The binder covers a mostly helical surface of a bacterial MerR family transcriptional regulator, where alanine, leucine and methionine side chains lie among charged and polar ones. The binder is a 114-residue nanobody, and both chains are numbered sequentially, without an antibody numbering scheme.

Target sequence: MESHLSIDEASRRTGLTAYTLRYYERIGLLAPVGRAAGGQRRYAASDMAWIEFLLRLRTTRMPIGKMQAFARLRSAGDATVPERRQMLEEHLSDVLAEIEAMRQSAAALQDKIAYYRAFAQSPAAA

Starting nanobody: QVQLQESGGGLVQAGGSLRLSCAASGSIADVDYMGWYRQAPGKQREFVAISVVSFTLYAGSVKGRFTISRDNAKNTVYLQMNSLEPEDTAVYYCNVFLDGVQYWGQGTQVTVSA

Modelled complex:
């Protein structure tokens, strides 16, 4: 059973570059990652799970400063669970509002495509 | 080691304002986060306002009415409480997280009458 991954392995699994993984550590999104005797980073399963969650926050467009705040609260352990839950609830509310706005935009695009399709089939448009 | 002392509580009518202060015995410039919590009779302590990195979080029930701030020169954390409601009645606690340790004040009573 593999207990830890190298930075190259973590990069392949997450789709993040090695530069981005180091950057996340530098800006506090990741706690300092364990090191092998030679100084190479070693990513535990818990590090990988956390990175995957950070990717979901990024994909849903959480601002970087808010992601940093979430990570800092996480470092305090279970005492900040209510705070972190509320941050995610508020973020989810924003995400759902954006999904609805996107749905409305898609509907407008569909209408426009239908108009253009009908226009292109008109004898006058030929 | 940080000691925290809250002040500024008291009795106020609904719609009124109070400003709570939390004096720290040492520097608060480099805290990991700081905040205010409250506990009403018979209820669990809940967060009110948290300041962390460049982000501030308010409990939904106080959002838009309360503001957390600080004065690093005075090592003091503030909670400005406007448009107070009877449901805001509680003991308010200051909290600082620094170097892996949680520090709490002794609390200050806020009572909002109808």
């Amino acid at each position: 059973m593999e207990s830890h991954l190298s930075i190259d392995e973590a990069s392949r699994r997450t789709g993040l570059t090695a530069y981005t993984l180091r950057y996340y550590e530098r800006i506090g999104l990741l706690a300092p990652v364990g090191r092998a005797a030679g100084g190479q980073r070693r990513y535990a399963a818990s590090d990988m799970a956390w990175i995957e969650f950070l990717l979901r926050l990024r994909t849903t467009r959480m601002p970087i400063g808010k992601m940093q705040a979430f990570a800092r609260l996480r470092s305090a352990g279970d005492a900040t669970v209510p705070e972190r839950r509320q941050m995610l609830e508020e973020h989810l509310s924003d995400v759902l509002a954006e999904i609805e706005a996107m749905r409305q935009s898609a509907a407008a695009l569909q209408d426009k495509i239908a108009y253009y399709r009908a226009f292109a089939q008109s004898p006058a448009a030929a | 080691q940080v000691q925290l002392q809250e002040s500024g509580g008291g009795l106020v009518q609904a719609g009124g304002s109070l400003r709570l202060s939390c004096a720290a015995s040492g520097s608060i410039a480099d805290v990991d986060y700081m905040g205010w919590y409250r506990q009403a009779p018979g209820k669990q302590r809940e967060f009110v306002a948290i300041s962390v990195v460049s982000f501030t979080l308010y409990a939904g029930s106080v959002k838009g009415r309360f503001t957390i701030s600080r004065d690093n020169a005075k090592n003091t954390v503030y909670l400005q409480m406007n448009s107070l409601e009877p449901e805001d009645t509680a003991v308010y606690y200051c909290n600082v997280f620094l170097d892996g340790v949680q520090y709490w004040g002794q609390g200050t009573q806020v009572t909002v009458s109808a």

Every structure and binding effect here is computed from modelled interfaces, not measured.

At the start, the binder's CDR1 sets Tyr33 against target Leu73, Ala76 and Thr80, while its Asp32 forms a salt bridge with target Arg72. CDR2 spreads over target residues from Lys66 to Met87, and Phe97 of CDR3 rests on target Ala76. In the framework, Tyr37 hydrogen-bonds to target Glu83, Phe47 lies against target Pro82, Glu83 and Gln86, and Lys63 pairs with target Glu90.

Each step makes one or more substitutions in the working design, the best binder so far, and is compared with it.

## Step 1: position 53

Scoring of Val53Asn places it below the working design in predicted binding. In CDR2, Val53 lies against target Gln68 and Arg72, whereas the variant has no reliable pose. An amide may fit poorly there, though no new contacts are available to test that idea. Valine stays.

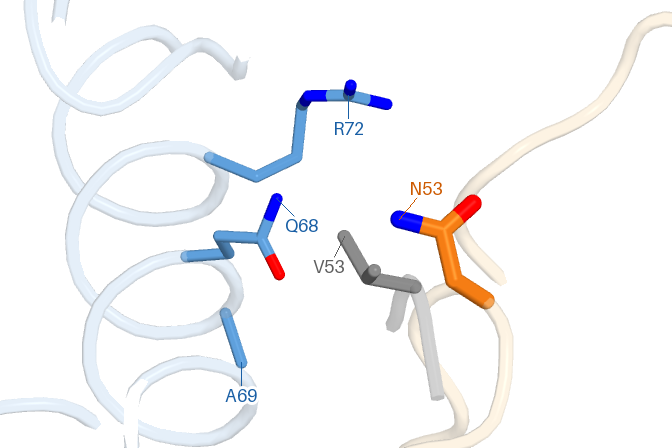
Val53Asn laid onto the earlier design's pose near target Gln68, Ala69 and Arg72, with the old side chain gray, the new one orange and target residues blue. Throughout, dashed lines are the polar contacts of just the one model drawn; the text counts only contacts that most of the models share.

## Step 2: position 55

Predicted binding improves after Phe55Tyr. Both rings at this CDR2 position contact target Lys66, Ala69 and Met87, while binder Ile50 eases away from target Glu83. The hydroxyl may suit the polar edge of this patch, but no new hydrogen bond appears to explain the gain. Tyr55 joins the working design.

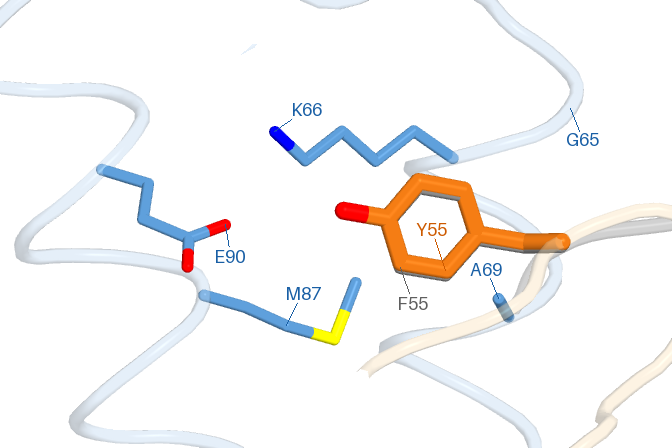
Phe55Tyr beside target Lys66, Ala69 and Met87.

## Step 3: positions 55 and 58

With Tyr55His and Tyr58Arg, binding is expected to fall far below that of the working design, and no dependable pose emerges. Histidine offers target Ala69 and Met87 a smaller, more polar ring. Tyr58, also in CDR2, bonds to target Gln86 through the backbone, which arginine could in principle preserve. Either substitution may be responsible, and neither is kept.

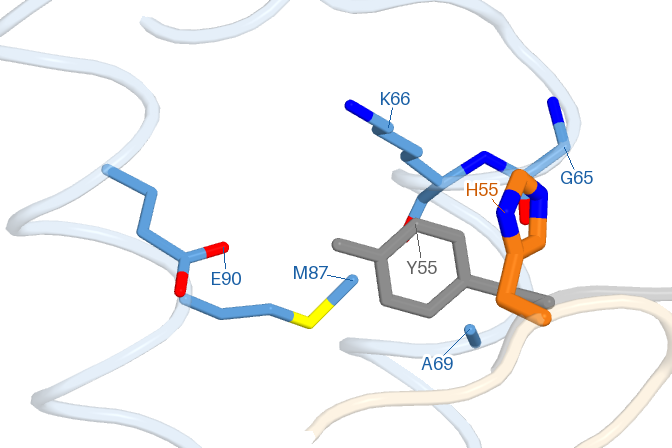
Tyr55His near target Lys66, Ala69 and Met87.

## Step 4: positions 32, 53 and 97

Scoring of Asp32Ser, Val53Ala and Phe97Glu puts predicted binding far below the working design's, with the pose uncertain. Serine cannot form a salt bridge to target Arg72, alanine offers less surface than valine, and glutamate brings a charge where Phe97 now covers target Ser75 and Ala76. These effects cannot be separated, and the variant is dropped.

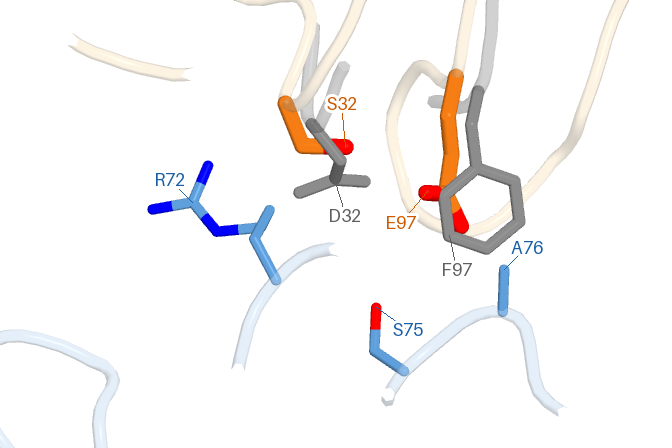
Phe97Glu and Asp32Ser laid onto the earlier design's pose, with target Arg72, Ser75 and Ala76.

## Step 5: positions 32, 58 and 97

Modelled binding deteriorates sharply after Asp32Glu, Tyr58Leu and Phe97Val, and the binder cannot be placed with confidence. Glutamate retains the charge facing target Arg72 but lengthens the reach. The other two substitutions remove rings, one near target Gln86 and one over target Ser75 and Ala76. No single cause stands out, and all three are discarded.

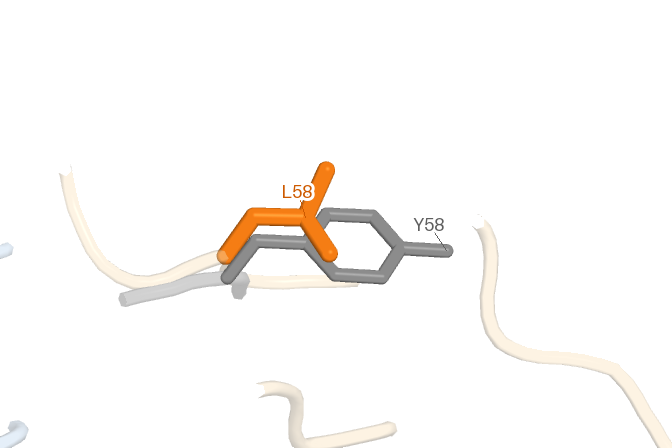
Tyr58Leu, with no target residue close enough to be drawn.

## Step 6: positions 55 and 57

With Tyr55Phe and Leu57Ile, binding is expected to decrease greatly, and the pose becomes unreliable. Leu57 in CDR2 lies against target Glu83, Gln86 and Met87. Returning to Phe55 undoes an earlier gain, but the starting design held a pose with that residue, so isoleucine's branching near the backbone may add to the loss. The working design is unchanged.

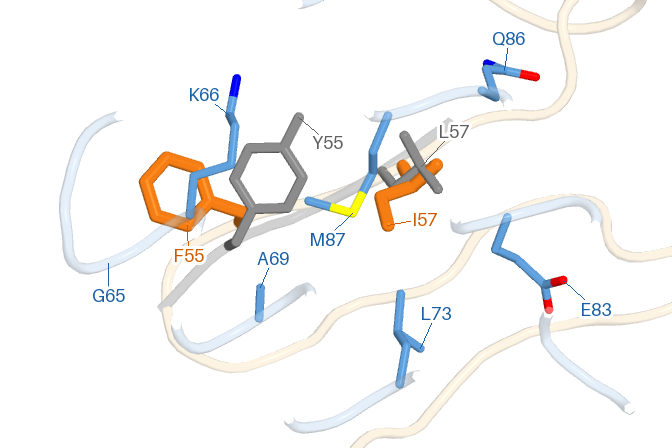
Tyr55Phe and Leu57Ile among target Lys66, Ala69, Glu83, Gln86 and Met87.

## Step 7: position 97

Scoring of Phe97Tyr predicts weaker binding than the working design's. Phenylalanine covers target Ser75 and Ala76, while tyrosine retains only Ala76. The added hydroxyl may shift the ring off this small patch, so the same substitution that helps at position 55 costs here. Phe97 remains.

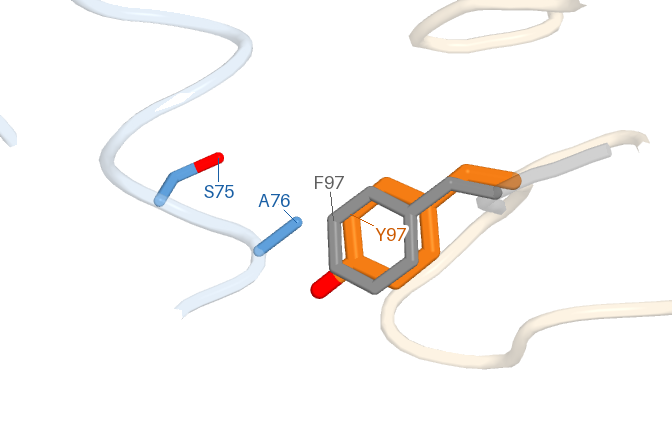
Phe97Tyr beside target Ser75 and Ala76.

## Step 8: positions 53 and 55

Predicted binding worsens greatly after Val53Ile and Tyr55His, leaving no trustworthy pose. Isoleucine adds bulk near target Gln68 and Arg72, and histidine shrinks the ring facing target Lys66, Ala69 and Met87. His55 also features in step 3, which casts suspicion on it without isolating it. Neither substitution is kept.

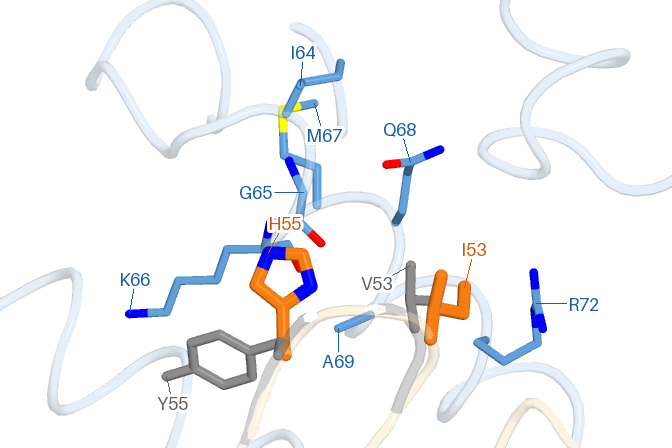
Tyr55His and Val53Ile laid onto the earlier design's pose, near target Lys66, Gln68, Ala69 and Arg72.

## Step 9: position 97

With Phe97Gln, binding is expected to drop far below the working design's. The ring over target Ser75 and Ala76 is gone, and the complex has no well-defined arrangement. Since this substitution comes alone, it shows that position 97 matters, probably because a flexible polar chain cannot replace a flat nonpolar face. Phenylalanine is retained.

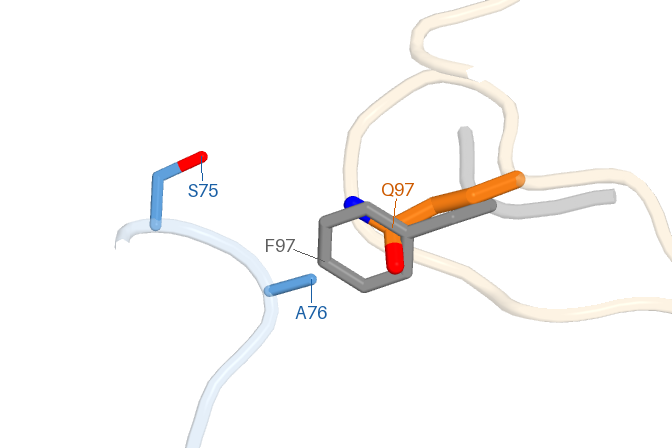
Phe97Gln near target Ser75 and Ala76.

## Step 10: positions 31, 33 and 56

Scoring of Val31Ala, Tyr33Phe and Thr56Leu places the variant above the working design in predicted binding. Position 31 in CDR1 only grazes target Arg72 either way, and position 56 in CDR2 has no lasting target contact. Phe33 keeps tyrosine's contacts with target Leu73, Ala76 and Thr80. A ring without a hydroxyl may suit that largely nonpolar patch, but the unchanged contacts cannot assign the credit. All three are carried forward.

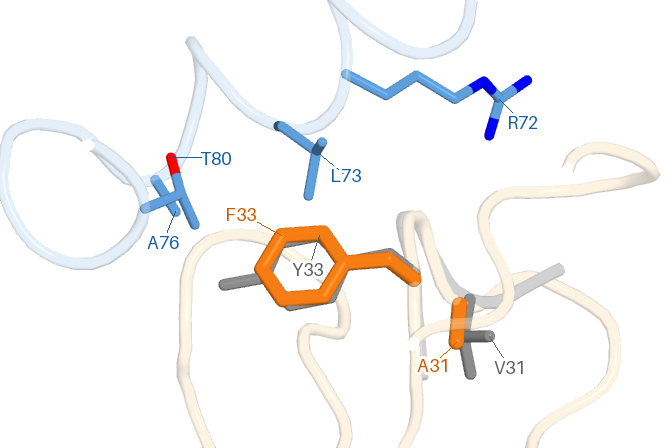
Tyr33Phe and Val31Ala with target Arg72, Leu73, Ala76 and Thr80.

## Step 11: position 50

Modelled binding deteriorates steeply after Ile50Phe. Ile50 in CDR2 only brushes target Leu73 and Glu83, yet the variant has no convincing pose. A light contact need not mean spare room, and the larger ring may crowd the target or neighbouring binder side chains. Isoleucine stays.

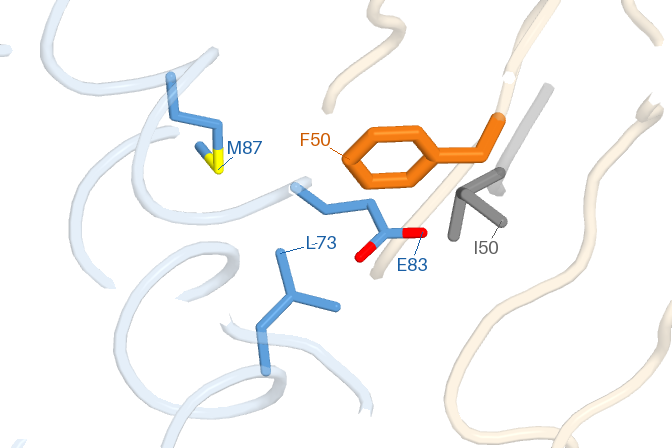
Ile50Phe near target Leu73, Glu83 and Met87.

## Step 12: positions 56 and 97

With Leu56Thr and Phe97His, binding is expected to decrease. Position 56 still makes no consistent target contact, while His97 loses target Ser75 and only skims Ala76. Binder Asp32 gains a backbone hydrogen bond to target Arg72, and binder Tyr37 loses its packing against target Glu83. Poorer coverage at 97 fits the earlier steps, though Thr56 may contribute. Both are discarded.

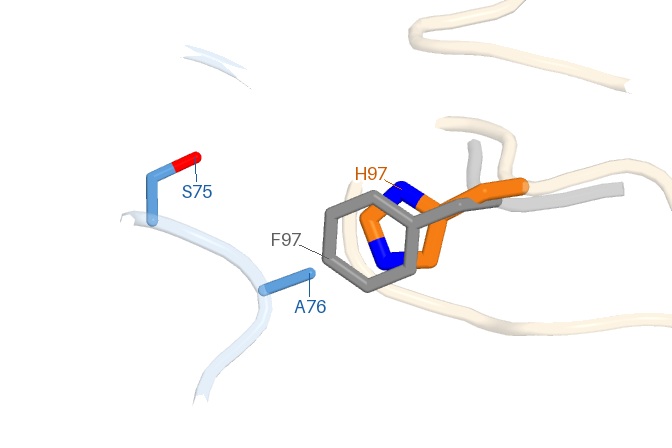
Phe97His beside target Ser75 and Ala76.

## Step 13: positions 33, 50 and 58

Scoring of Phe33Tyr, Ile50Val and Tyr58Trp predicts much weaker binding, with no secure placement of the binder. The hydroxyl returns near target Leu73, Ala76 and Thr80, position 50 shrinks beside target Leu73 and Glu83, and position 58 grows near target Gln86. Earlier designs hold a pose with Tyr33, so it is unlikely to be the whole cause. The working design stands.

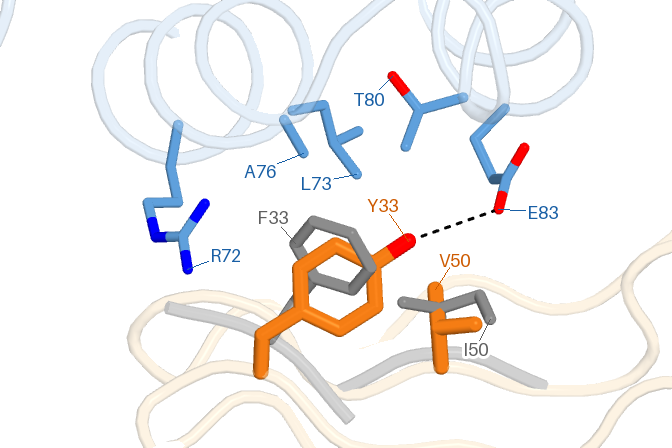
Phe33Tyr and Ile50Val with target Leu73, Ala76, Thr80 and Glu83.

## Step 14: positions 55 and 102

Predicted binding falls sharply after Tyr55Ile and Gln102Asp, and the pose is left unresolved. Isoleucine removes the aromatic face from target Lys66, Ala69 and Met87. Aspartate adds a charge in CDR3, where Gln102 lightly touches target Ala76 and Ala79. Either could be costly, and neither is adopted.

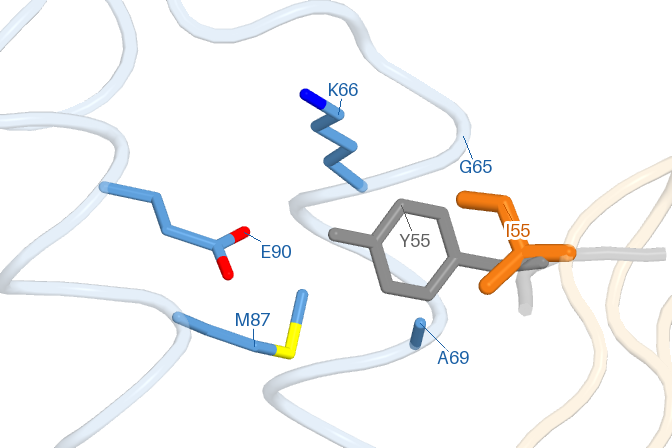
Tyr55Ile near target Lys66, Ala69 and Met87.

## Step 15: positions 33 and 57

With Phe33Tyr and Leu57Asn, binding is expected to decrease greatly, and no reliable pose is found. Besides restoring the hydroxyl at 33, this puts a short amide where leucine meets target Glu83, Gln86 and Met87. Losing nonpolar contact with the methionine is a plausible cause, though it is not tested alone. Phe33 and Leu57 remain.

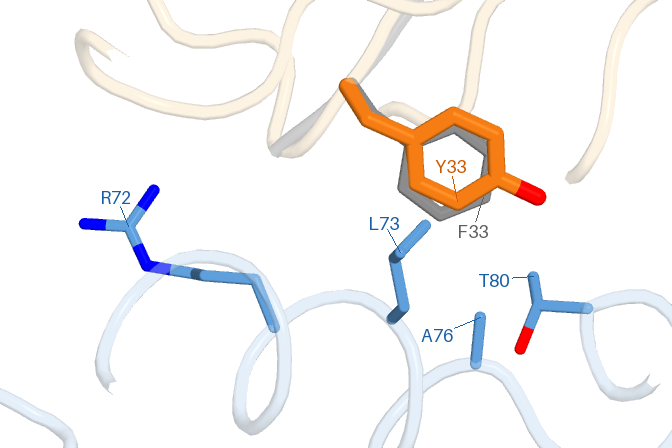
Phe33Tyr beside target Leu73, Ala76 and Thr80.

## Step 16: positions 52 and 53

Scoring of Val52Ile and Val53Gly puts predicted binding above the working design's. Ile52 in CDR2 keeps valine's contacts with target Ala69, Arg72 and Leu73. Gly53 only grazes target Arg72, where Val53 rested against it, and binder Asp32 loses its salt bridge to that arginine. Isoleucine may fill the site better while glycine lets the loop adjust, but their contributions are not separated. Both enter the working design.

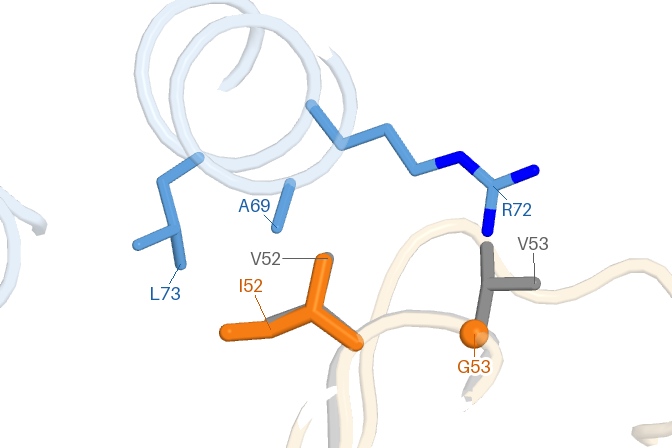
Val52Ile and Val53Gly with target Ala69, Arg72 and Leu73.

## Step 17: position 59

Modelled binding remains comparable after Ala59Tyr. Both residues at this CDR2 position make only glancing contact with target Gln86, which suggests that the added ring finds little to engage. The working design keeps alanine.

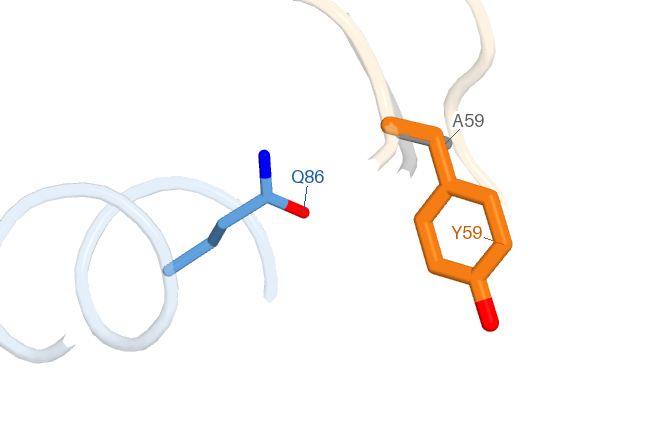
Ala59Tyr near target Gln86.

## Step 18: positions 57, 58 and 102

With Leu57Pro, Tyr58Trp and Gln102Leu, binding is expected to fall far below the working design's. Pro57 gives up leucine's contacts with target Glu83 and Met87, while Trp58 preserves the backbone hydrogen bond to target Gln86. Leu102 brushes target Ala79 but no longer Ala76. Elsewhere, binder Ile50 settles against target Glu83, and binder Lys63 loses its salt bridge to target Glu90. Proline may distort this stretch of the binder, although it is not isolated. None of the three is kept.

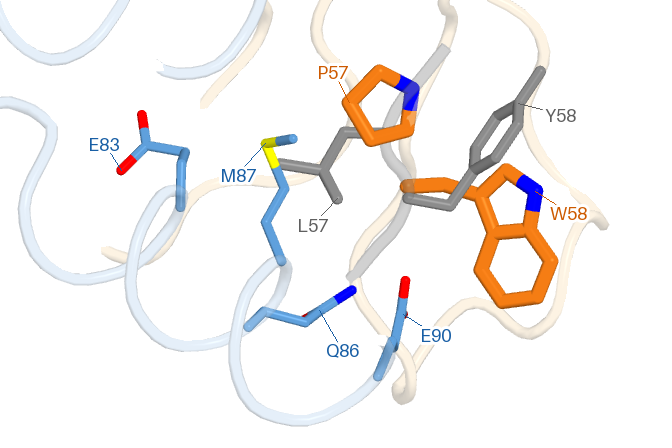
Leu57Pro and Tyr58Trp with target Glu83, Gln86, Met87 and Glu90.

## The resulting design

The best design overall comes from step 16 and carries Val31Ala, Tyr33Phe, Val52Ile, Val53Gly, Phe55Tyr and Thr56Leu. It is predicted to bind far better than the starting nanobody, with moderate confidence in the modelled interface.

Final nanobody: QVQLQESGGGLVQAGGSLRLSCAASGSIADADFMGWYRQAPGKQREFVAISIGSYLLYAGSVKGRFTISRDNAKNTVYLQMNSLEPEDTAVYYCNVFLDGVQYWGQGTQVTVSA

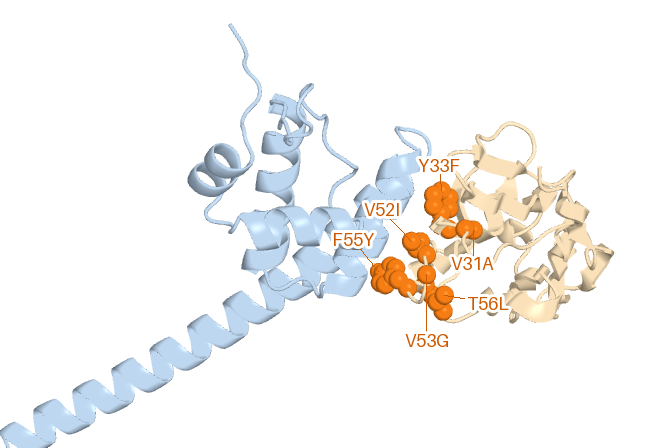
The whole final complex, with the target pale blue, the binder pale orange and side chains that differ from the start as orange spheres.

## What this target wants from a binder

The predictions favor aromatic and aliphatic side chains laid over the target's small nonpolar patches. The clearest preferences are for phenylalanine at binder position 97, over target Ser75 and Ala76, and tyrosine at 55, against target Lys66, Ala69 and Met87. Binder Phe33 covers target Leu73, Ala76 and Thr80, and binder Ile52, paired with Gly53, meets target Ala69, Arg72 and Leu73, though these gains come only in combinations. Leucine at 57, against target Glu83 and Met87, outperforms every variant that replaces it, always alongside other substitutions.

The favored design also retains Phe47 against target Pro82, Glu83 and Gln86, and three polar links: Tyr37 to target Glu83, the backbone of residue 58 to target Gln86, and Lys63 to target Glu90. Positions 37, 47 and 63 are never varied, so their ideal side chains are unknown. The salt bridge from binder Asp32 to target Arg72 appears dispensable.

The predictions argue against polar replacements at 97, a bulky ring at 50 and asparagine at 53, and, less directly, against histidine or isoleucine at 55. Extra bulk at 59 brings no predicted benefit.